Q: One lysine on this target sits in a helix among greasy neighbours, and a binder has to cope with both characters at once. The target is a DUF4259 domain-containing protein from Actinomycetes, and the binder is a small designed protein of 94 residues. What does the starting point look like?
Target sequence: MNTPMEATRSAVAQVWQGVLDGTISRDEAHRWAAPWVEGDSGVEDPMTNSGLQHLHGFDLVWVDDARTTVRHGGGGLPAHTRTDVQQAFAAWRTACDSYDADPAGYLRRVKAAALAALSEESR
Starting binder sequence: MYYYVRLTIFFEDGKVERVRFRVDDGSSGSRLTVEFNLDNLYEVDYEYDPDEDSPLGYEAPEFLIKSAKELRKLVKEFLENNPDPYVGYLRISR

This is the structural model for those sequences.
Amino acid sequence: MNTPMEATRSAVAQVWQGVLDGTISRDEAHRWAAPWVEGDSGVEDPMTNSGLQHLHGFDLVWVDDARTTVRHGGGGLPAHTRTDVQQAFAAWRTACDSYDADPAGYLRRVKAAALAALSEESR
Amino acid sequence: MYYYVRLTIFFEDGKVERVRFRVDDGSSGSRLTVEFNLDNLYEVDYEYDPDEDSPLGYEAPEFLIKSAKELRKLVKEFLENNPDPYVGYLRISR
Repeated sequence: MNTPMEATRSAVAQVWQGVLDGTISRDEAHRWAAPWVEGDSGVEDPMTNSGLQHLHGFDLVWVDDARTTVRHGGGGLPAHTRTDVQQAFAAWRTACDSYDADPAGYLRRVKAAALAALSEESR
Repeated sequence: MYYYVRLTIFFEDGKVERVRFRVDDGSSGSRLTVEFNLDNLYEVDYEYDPDEDSPLGYEAPEFLIKSAKELRKLVKEFLENNPDPYVGYLRISR
């Protein structure tokens, strides 16, 4: 199985679909995304970054039966079901459309939602 | 001492789920990388290169983040200041 050499939206979609089709393992998707998520080179397109970050997380497995802790790789029950992966892919494609329609506005909304969720911050 | 930390913010359903930190020590070329789950600070994988002569030494995870509250504060600072909510840099002092 060959994975793309460049991190583009098309490449992200290709790897994501491969995970859903079973032609790319979750560990492979993680390793493919890792150079960009973990490395020195940036990806300028925020939606490509978002996609890479999803792929990077697909190898997460539950460490314990109570499902309180995850780790990358190894044996265990996947943290994301196939349905989770499929729904996230659809949501990511919709997010790409929203970003393209209003890049600054979309990013402001993403940041605002995240900051609201962190509202328990104290001084 | 100041460090430039590369942050990667992992979102799930529009909320921050995990954060990855990478710290480079320019003098030695050492690298520390650690991931934190916002709800469970110490339960996510990390990479650590102990072979380097670096202030990032054996106490690396505790060097970066000592509590979930501190993590949330740094993530808030990043989101407030970085145009890209997914990846960027933050300067911290240690």

A: The lysine is Lys111 of the target, flanked by Leu107, Val110, Ala114 and Leu115. The binder's helix 1 and the loop after it cover this patch: Leu79 packs on Leu115, Pro85 packs on Leu107, Val110 and Lys111, and the backbones of Leu79 and Asn82 hydrogen-bond to Lys111. The binder's strand 1 runs past target residues Val37, Gln53 and His56, while its arginines face Glu38 and Asp40. All of these structures, and every effect on binding discussed below, come from computation and not from experiment.

Q: Start with strand 1. When you have a moment, how does the E12W design compare with the starting design in its affinity for the target?

A: It is predicted to outperform it, and becomes the current lead. Glu12 only grazes the target's His80. Trp12 packs on His54, Phe58, His80, Asp84, Val85 and Ala88. Elsewhere, the binder's Glu17 and Arg18 gain hydrogen bonds to His80 and His56, while Asp84 of the binder loses its bond to Asn49. A likely reason for the gain is that a large aromatic side chain suits this mostly nonpolar and aromatic pocket better than a charged one.

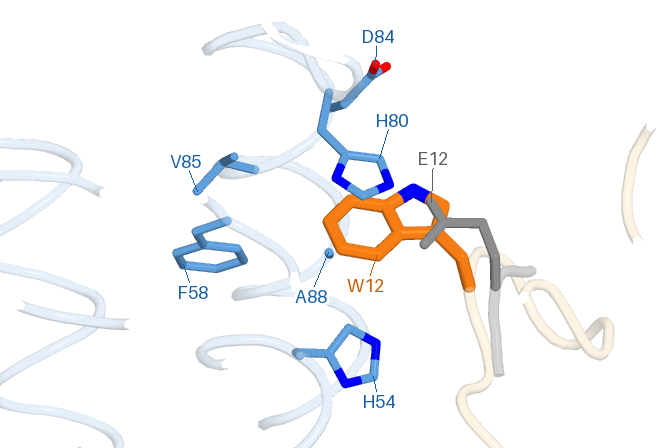
E12W, with the old side chain in gray, the new one in orange and target residues His54, Phe58, His80, Asp84, Val85 and Ala88 in blue. Throughout, dashed lines are the polar contacts of just the one model drawn; a bond that most other predictions lack is treated as absent in the text.

Q: Near the start of the same strand, were the binder to carry R6K, how would it fare relative to the current lead?

A: Likely on par with it, by the predictions, so the lead stays as it is. Arg6 hydrogen-bonds through its side chain to the backbone of the target's Val37 and Gly39, and Lys6 does the same. Nearby, the binder's Arg22 loses a bond to the backbone of Gly39, and on helix 1 Lys76 gains one to Ser122. The result plausibly reflects that both side chains are long, positively charged and able to hydrogen-bond.

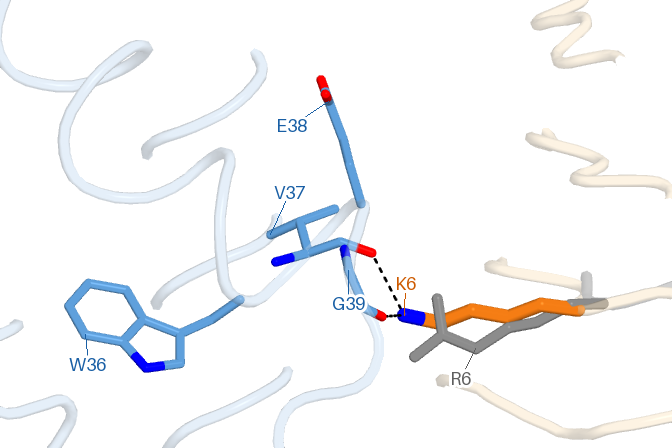
R6K, drawn with target residues Trp36, Val37, Glu38 and Gly39.

Q: Now the loop after helix 1. Can you help me understand the effect of Y86K on how well the binder recognises the target?

A: Predicted recognition suffers, and the substitution is dropped. Tyr86 packs on the target's Pro46 and Ser50, and its backbone hydrogen-bonds to Gln53. Lys86 gives up all of that and rests on Asn49 instead. Phe11 also loses its backbone bond to His54, though Arg6 gains a salt bridge with Asp40. Lysine probably makes a poorer partner for Pro46 than an aromatic ring does.

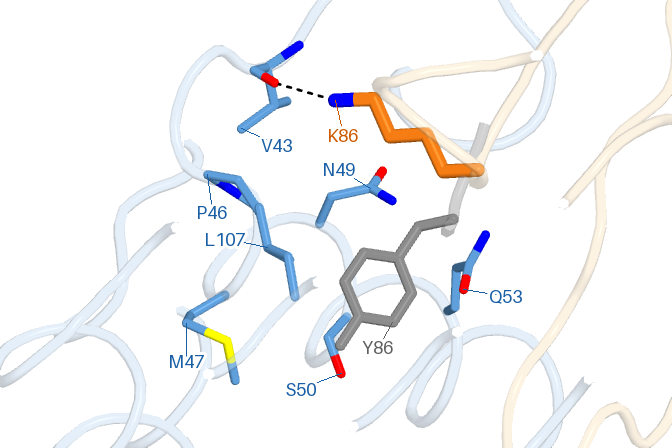
Y86K, drawn with target residues Val43, Pro46, Met47, Asn49, Ser50, Gln53 and Leu107.

Q: Next, a design with three substitutions, R20L/N40T/V44I: one in strand 2, one in a loop, one in strand 4. Is it harmful or helpful to the complex?

A: Helpful, according to the predictions, and all three are carried forward in the new lead. Arg20 packs on the target's Glu38 and forms a salt bridge with it; Leu20 keeps the packing and loses the salt bridge. Asn40 has no steady contact, and Thr40 merely comes near Thr68. Ile44 packs on Val70, just as Val44 does. These contacts do not explain the gain, and nothing here shows which substitution is responsible.

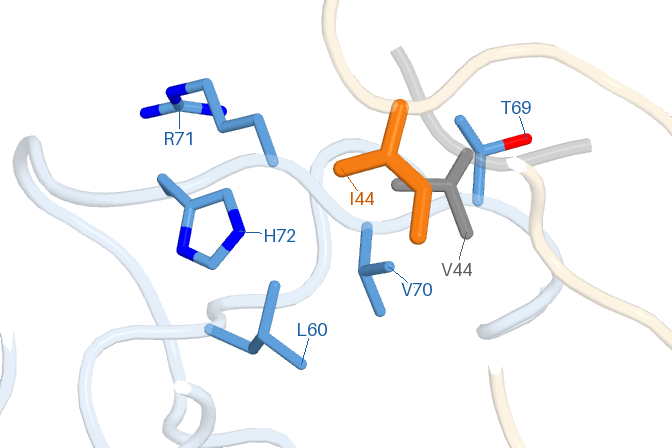
V44I, drawn with target residues Leu60, Thr69, Val70, Arg71 and His72.

Q: Would L38F, in a loop near the target's Leu118, make the binder hold on more firmly?

A: No, about as firmly as before, in the computed ranking, and the lead is unchanged. Leu38 only brushes Leu118, whereas Phe38 packs on it. At the same time, Val75 on the binder's helix 1 loses its own packing on Leu118. One nonpolar contact seems to be traded for another, which may be why little changes.

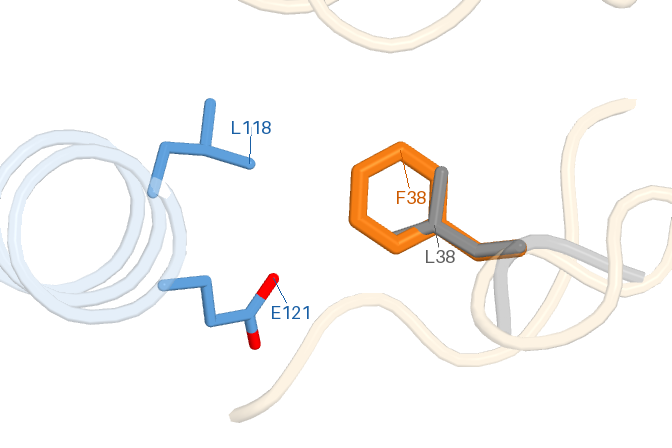
L38F, drawn with target residues Leu118 and Glu121.

Q: Hypothetically, would D84W, in the loop after helix 1, make this binder worse at binding the target or better?

A: Worse, the predictions say, so it is not kept. Asp84 lies loosely against the target's Pro46 and Asn49. Trp84 touches far more, packing on Glu44, Asp45, Pro46 and Asn49. Tyr86 also gains packing on Gln53, while Thr8 loses its own. The added contact brings no predicted benefit. One possible reason is that two of the new neighbours are acidic, and offer a nonpolar ring little.

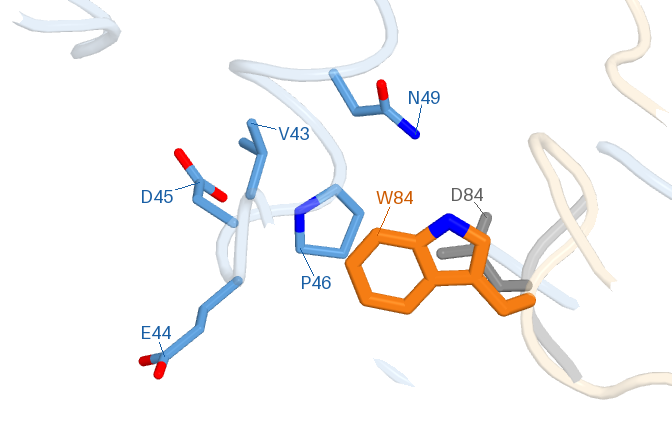
D84W, drawn with target residues Val43, Glu44, Asp45, Pro46 and Asn49.

Q: Back to position 6, this time in company. How does the R6H/E17M/V87A design compare with the current lead in affinity?

A: It falls far short in the predictions, and the lead stands. His6 only grazes Val37 and Gly39, where Arg6 hydrogen-bonds to their backbone. In strand 2, Met17 loses Glu17's hydrogen bond to the target's His80. In strand 5, Ala87 keeps a faint touch on Asn49, much as Val87 does. The binder's Arg31 also loses its salt bridge with Asp40. The loss of several polar links together may account for the large drop, but the blame cannot be divided among the three.

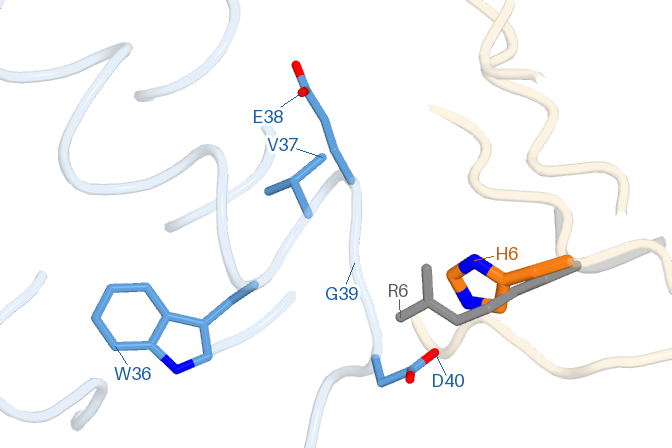
R6H, drawn with target residues Trp36, Val37, Glu38, Gly39 and Asp40.

Q: Were the binder to carry P85E, in the loop facing the lysine patch, how would it fare?

A: Likely worse than the current lead, by prediction, so proline stays. Pro85 packs on the target's Leu107, Val110 and Lys111, and Glu85 has no steady contact at all. Phe11 loses its packing on Val110 too, along with its backbone bond to His54. Although Lys111 is positively charged, the glutamate forms no salt bridge with it. A charged side chain probably sits poorly beside the nonpolar residues here.

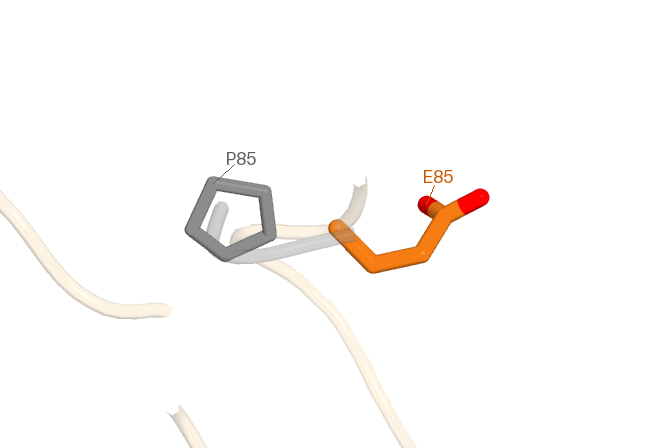
P85E, with the old binder laid onto the new pose and no target residue close enough to be drawn.

Q: What does the triple substitution R22N/K76A/Y86S do to recognition of the target? It touches strand 2, helix 1 and the loop after it.

A: Recognition is predicted to suffer, and none of the three is kept. Arg22 hydrogen-bonds to the backbone of Glu38 and forms a salt bridge with Asp40; Asn22 hardly meets Glu38. Ala76 has only a faint touch where Lys76 packs on Leu115. Ser86 loses Tyr86's packing on Pro46 and Ser50 and its backbone bond to Gln53. Each replacement is smaller and makes less contact, a plausible cause, though their shares cannot be separated.

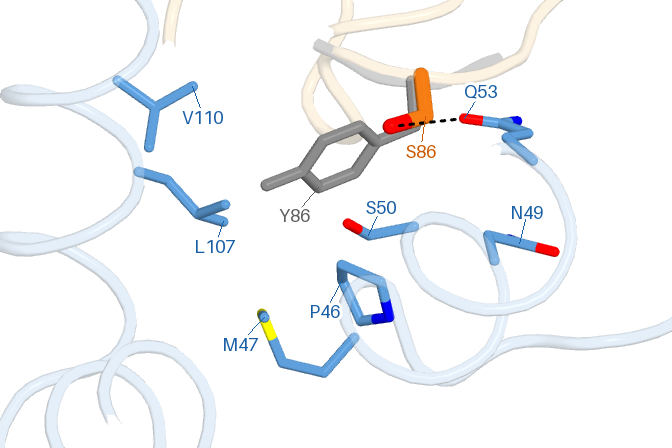
Y86S, drawn with target residues Pro46, Met47, Asn49, Ser50, Gln53, Leu107 and Val110.

Q: Is F11E/R18E/R22W, which changes strands 1 and 2, harmful or helpful to the complex?

A: Harmful, in the predictions, and the lead is unchanged. The binder shifts in its modelled pose. Phe11 packs on the target's Val110 and Ala114, while Glu11 hydrogen-bonds to Ser50 and His54 and lies against Ala91, Trp92 and Ala95. Glu18 keeps the packing on Leu60 but loses Arg18's bond to His56. Trp22 barely reaches Asp40, losing the salt bridge. Phe10 also comes away from Val37, Gln53 and His56. Swapping arginine for uncharged tryptophan beside Asp40 may contribute, but the three act together.

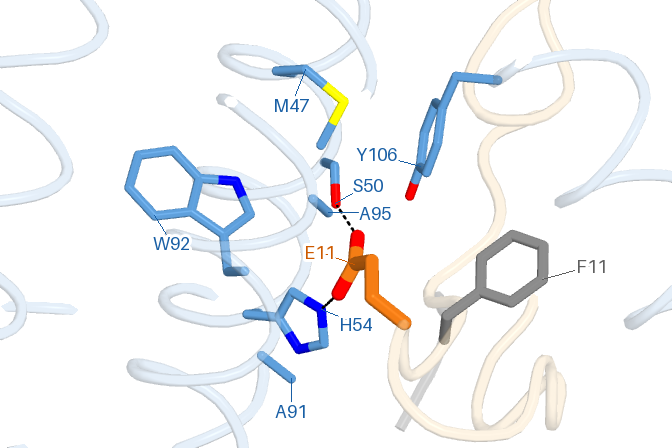
F11E, with the old binder laid onto the new pose and target residues Met47, Ser50, His54, Ala91, Trp92, Ala95 and Tyr106.

Q: Take F11L/E35N/L79I, in strand 1, strand 3 and helix 1. Would the binder hold on more firmly with it?

A: No, less firmly, as modelled, so the lead stays. Leu11 only skims His54, Val110 and Ala114, where Phe11 packs firmly on the latter two. Asn35 loses Glu35's hydrogen bond to the target's His72. Ile79 still packs on Leu115 and adds Lys111, but its backbone bond to Lys111 is gone. Leucine's smaller, non-aromatic side chain may fill the space at position 11 less well; the effect of each substitution remains unresolved.

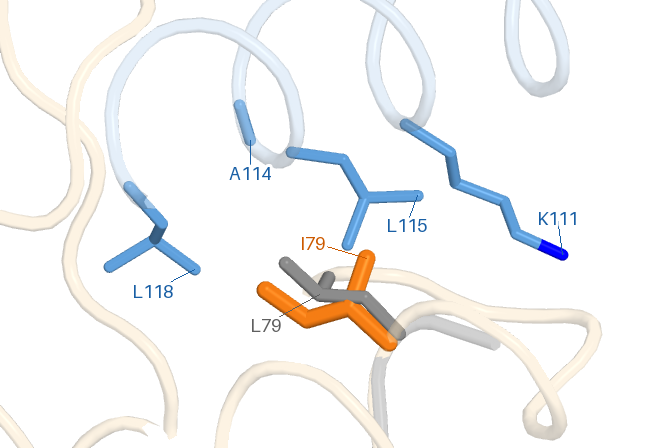
L79I, drawn with target residues Lys111, Ala114, Leu115 and Leu118.

Q: Would R18V/L79Q/N82K, spanning strand 2, helix 1 and the loop after it, make binding worse or better?

A: Much worse, by prediction, and it is set aside. In the lead, Arg18 bonds to His56 and packs on Leu60, Leu79 packs on Leu115, and the backbones of Leu79 and Asn82 both bond to Lys111. For this design the modelling settles on no trustworthy placement, so there are no new contacts to interpret. Val18 cannot offer arginine's charge or hydrogen bonds, and Gln79 puts a polar group in a nonpolar spot, but any link to the result is tentative.

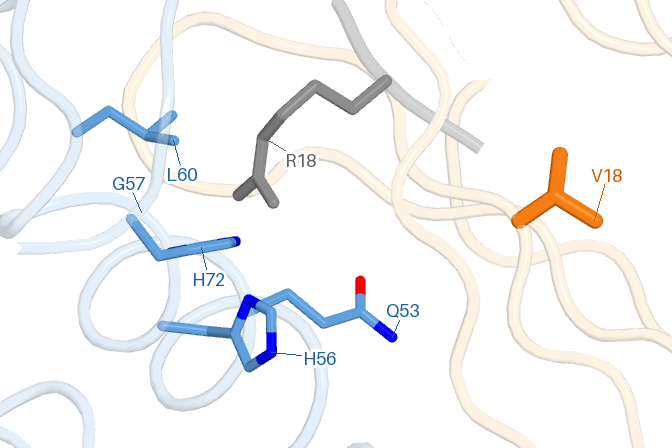
R18V, with the variant laid onto the earlier design's pose and target residues Gln53, His56, Gly57, Leu60 and His72.

Q: How does L7V, in strand 1, compare with the current lead in its affinity for the target?

A: It matches the lead closely in the predictions, so nothing is carried forward. Neither Leu7 nor Val7 has a steady contact with the target. The one change noted is that the binder's Asp24 now lies close to Asp40, a pairing of like charges. A swap between two nonpolar side chains away from the interface would plausibly matter little.

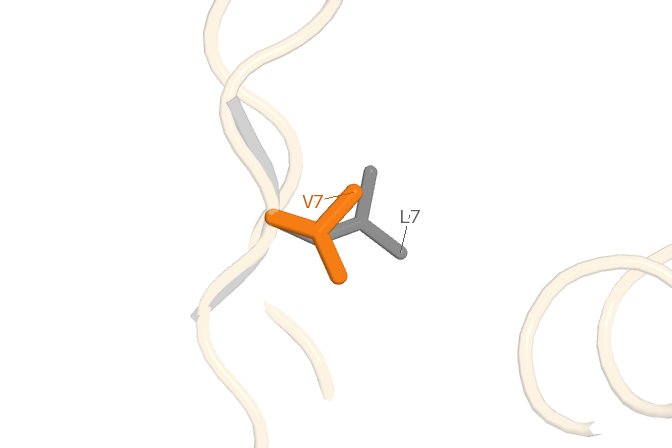
L7V, with no target residue close enough to be drawn.

Q: Were the binder to carry L79R alone, on helix 1, how would it fare?

A: Likely far worse than the current lead, the predictions indicate, so leucine stays. Leu79 packs on Leu115, and its backbone bonds to Lys111. Arg79 loses both and instead reaches the backbone of Val110 with its side chain. Around it, Phe11 loses Val110, Val75 loses Leu118 and Pro85 loses Lys111. A positive charge placed beside Lys111, among nonpolar residues, is a reasonable explanation.

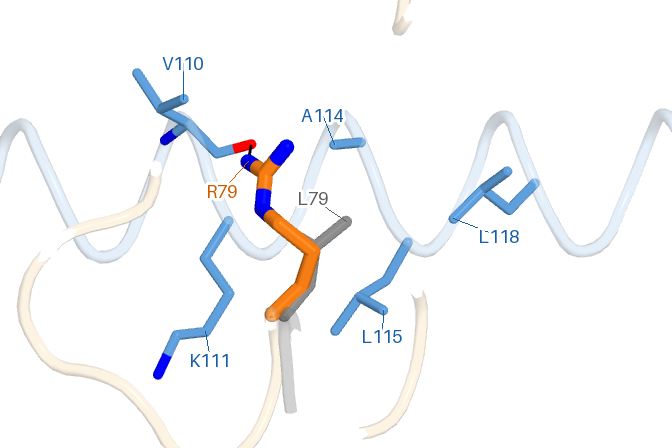
L79R, drawn with target residues Val110, Lys111, Ala114, Leu115 and Leu118.

Q: What happens to recognition with R6Y alone, in strand 1?

A: Recognition is predicted to suffer, and arginine is retained. Arg6 holds the backbone of Val37 and Gly39, while Tyr6 has no steady contact. Thr8 picks up a bond to the backbone of Val37, but Arg31 loses its salt bridge with the target's Asp40. Tyrosine lacks the positive charge that arginine and lysine share, which may matter so close to Asp40.

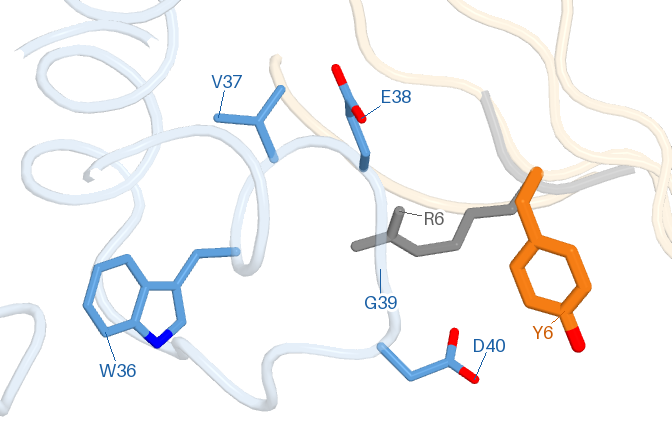
R6Y, drawn with target residues Trp36, Val37, Glu38, Gly39 and Asp40.

Q: Is R6E/F11Y/L38E, with two substitutions in strand 1 and one in a loop, harmful or helpful?

A: Harmful, and by a large margin in the predictions; the lead is unchanged. It gives up Arg6's bonds to Val37 and Gly39, Phe11's packing on Val110 and Ala114, and Leu38's light touch on Leu118. No reliable placement emerges, so the replacements' contacts cannot be read. Glu6 would put a negative charge near Asp40, and Glu38 one near Glu121, so repulsion is a plausible factor, though not an isolated one.

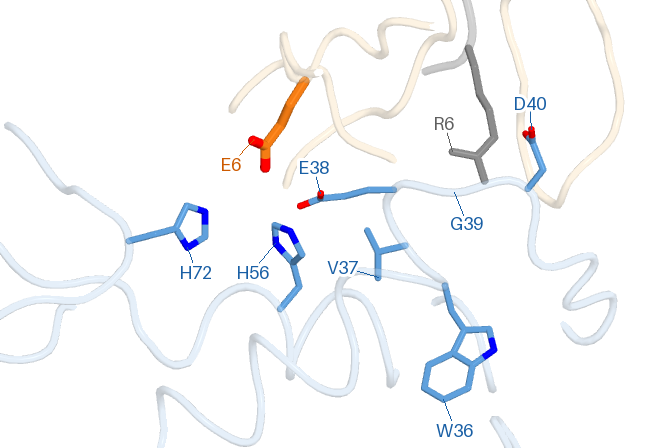
R6E, with the variant laid onto the earlier design's pose and target residues Trp36, Val37, Glu38, Gly39, Asp40, His56 and His72.

Q: Would P50G, in a loop away from the target, let the binder hold on more firmly?

A: Yes, more firmly, by prediction, and it becomes the current lead. Neither Pro50 nor Gly50 has a steady contact with the target. The only listed difference at the interface is a loss, the salt bridge between the binder's Arg72 and the target's Glu121. The contacts therefore leave the gain unexplained.

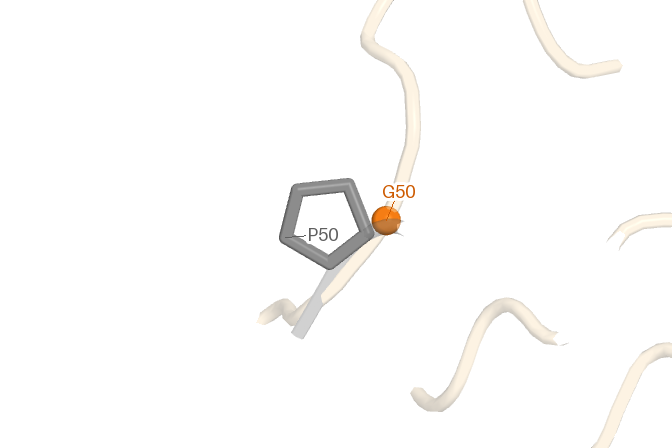
P50G, with no target residue close enough to be drawn.

Q: Returning to the loop after helix 1, would D84N make the binder worse or better?

A: Neither, as far as the predictions can tell, so Asp84 is kept. Asp84 only grazes the target's Pro46. Asn84 packs on it and hydrogen-bonds to Asn49, and the salt bridge between Arg72 and Glu121 returns. Those extra contacts yield no clear predicted advantage, and the contacts alone do not say why.

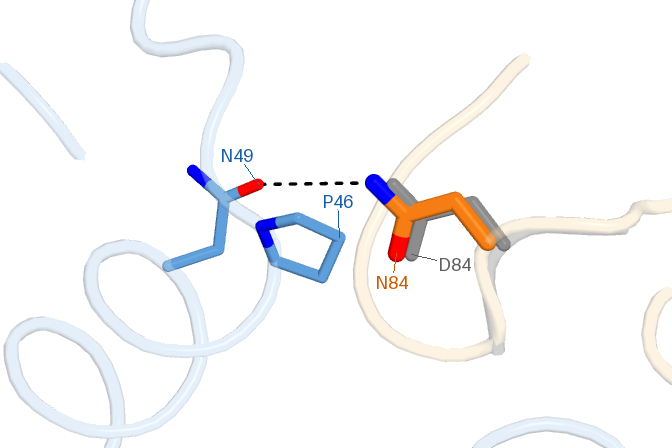
D84N, drawn with target residues Pro46 and Asn49.

Q: Which design stands as the overall best, then?

A: The one carrying E12W, R20L/N40T/V44I and P50G, predicted to be far better than the start.
Final binder sequence: MYYYVRLTIFFWDGKVERVLFRVDDGSSGSRLTVEFNLDTLYEIDYEYDGDEDSPLGYEAPEFLIKSAKELRKLVKEFLENNPDPYVGYLRISR

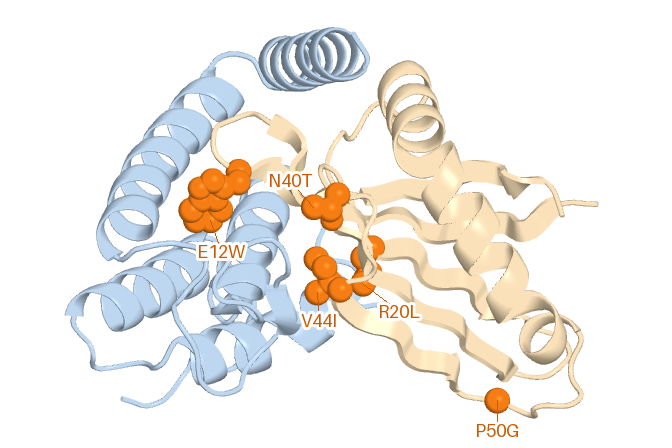
The whole final complex, with the target in pale blue, the binder in pale orange and the side chains that differ from the start as orange spheres.

Q: What does this target want from a binder?

A: The predictions favor a large aromatic at position 12, where tryptophan fills the pocket around His54, Phe58 and Ala88. Position 6 favors a long, positive side chain: lysine does as well as arginine, tyrosine does worse, and histidine and glutamate appear only in designs that fare far worse. Arg22 and Arg31 add to the positive character facing Asp40, and both replacements tried at 22 come in losing combinations.

Against the lysine patch, the predictions favor nonpolar side chains at 79 and 85. Arginine at 79 and glutamate at 85 each cost binding on their own. Phe11 belongs to the same surface, but its replacements were only tested alongside others, so its importance is likely and not isolated. Tyr86 suits Pro46 and Ser50; lysine there is worse alone, and serine is worse in company.

What to avoid is charge set among the nonpolar residues around Lys111, and negative charge near Asp40, though the evidence for the latter comes from a combined design. Extra contact is no guarantee either: tryptophan at 84 touches more and is predicted to bind worse, while asparagine there changes little. Finally, the gains from P50G and from the R20L/N40T/V44I set are not explained by contacts, so positions away from the interface deserve testing too.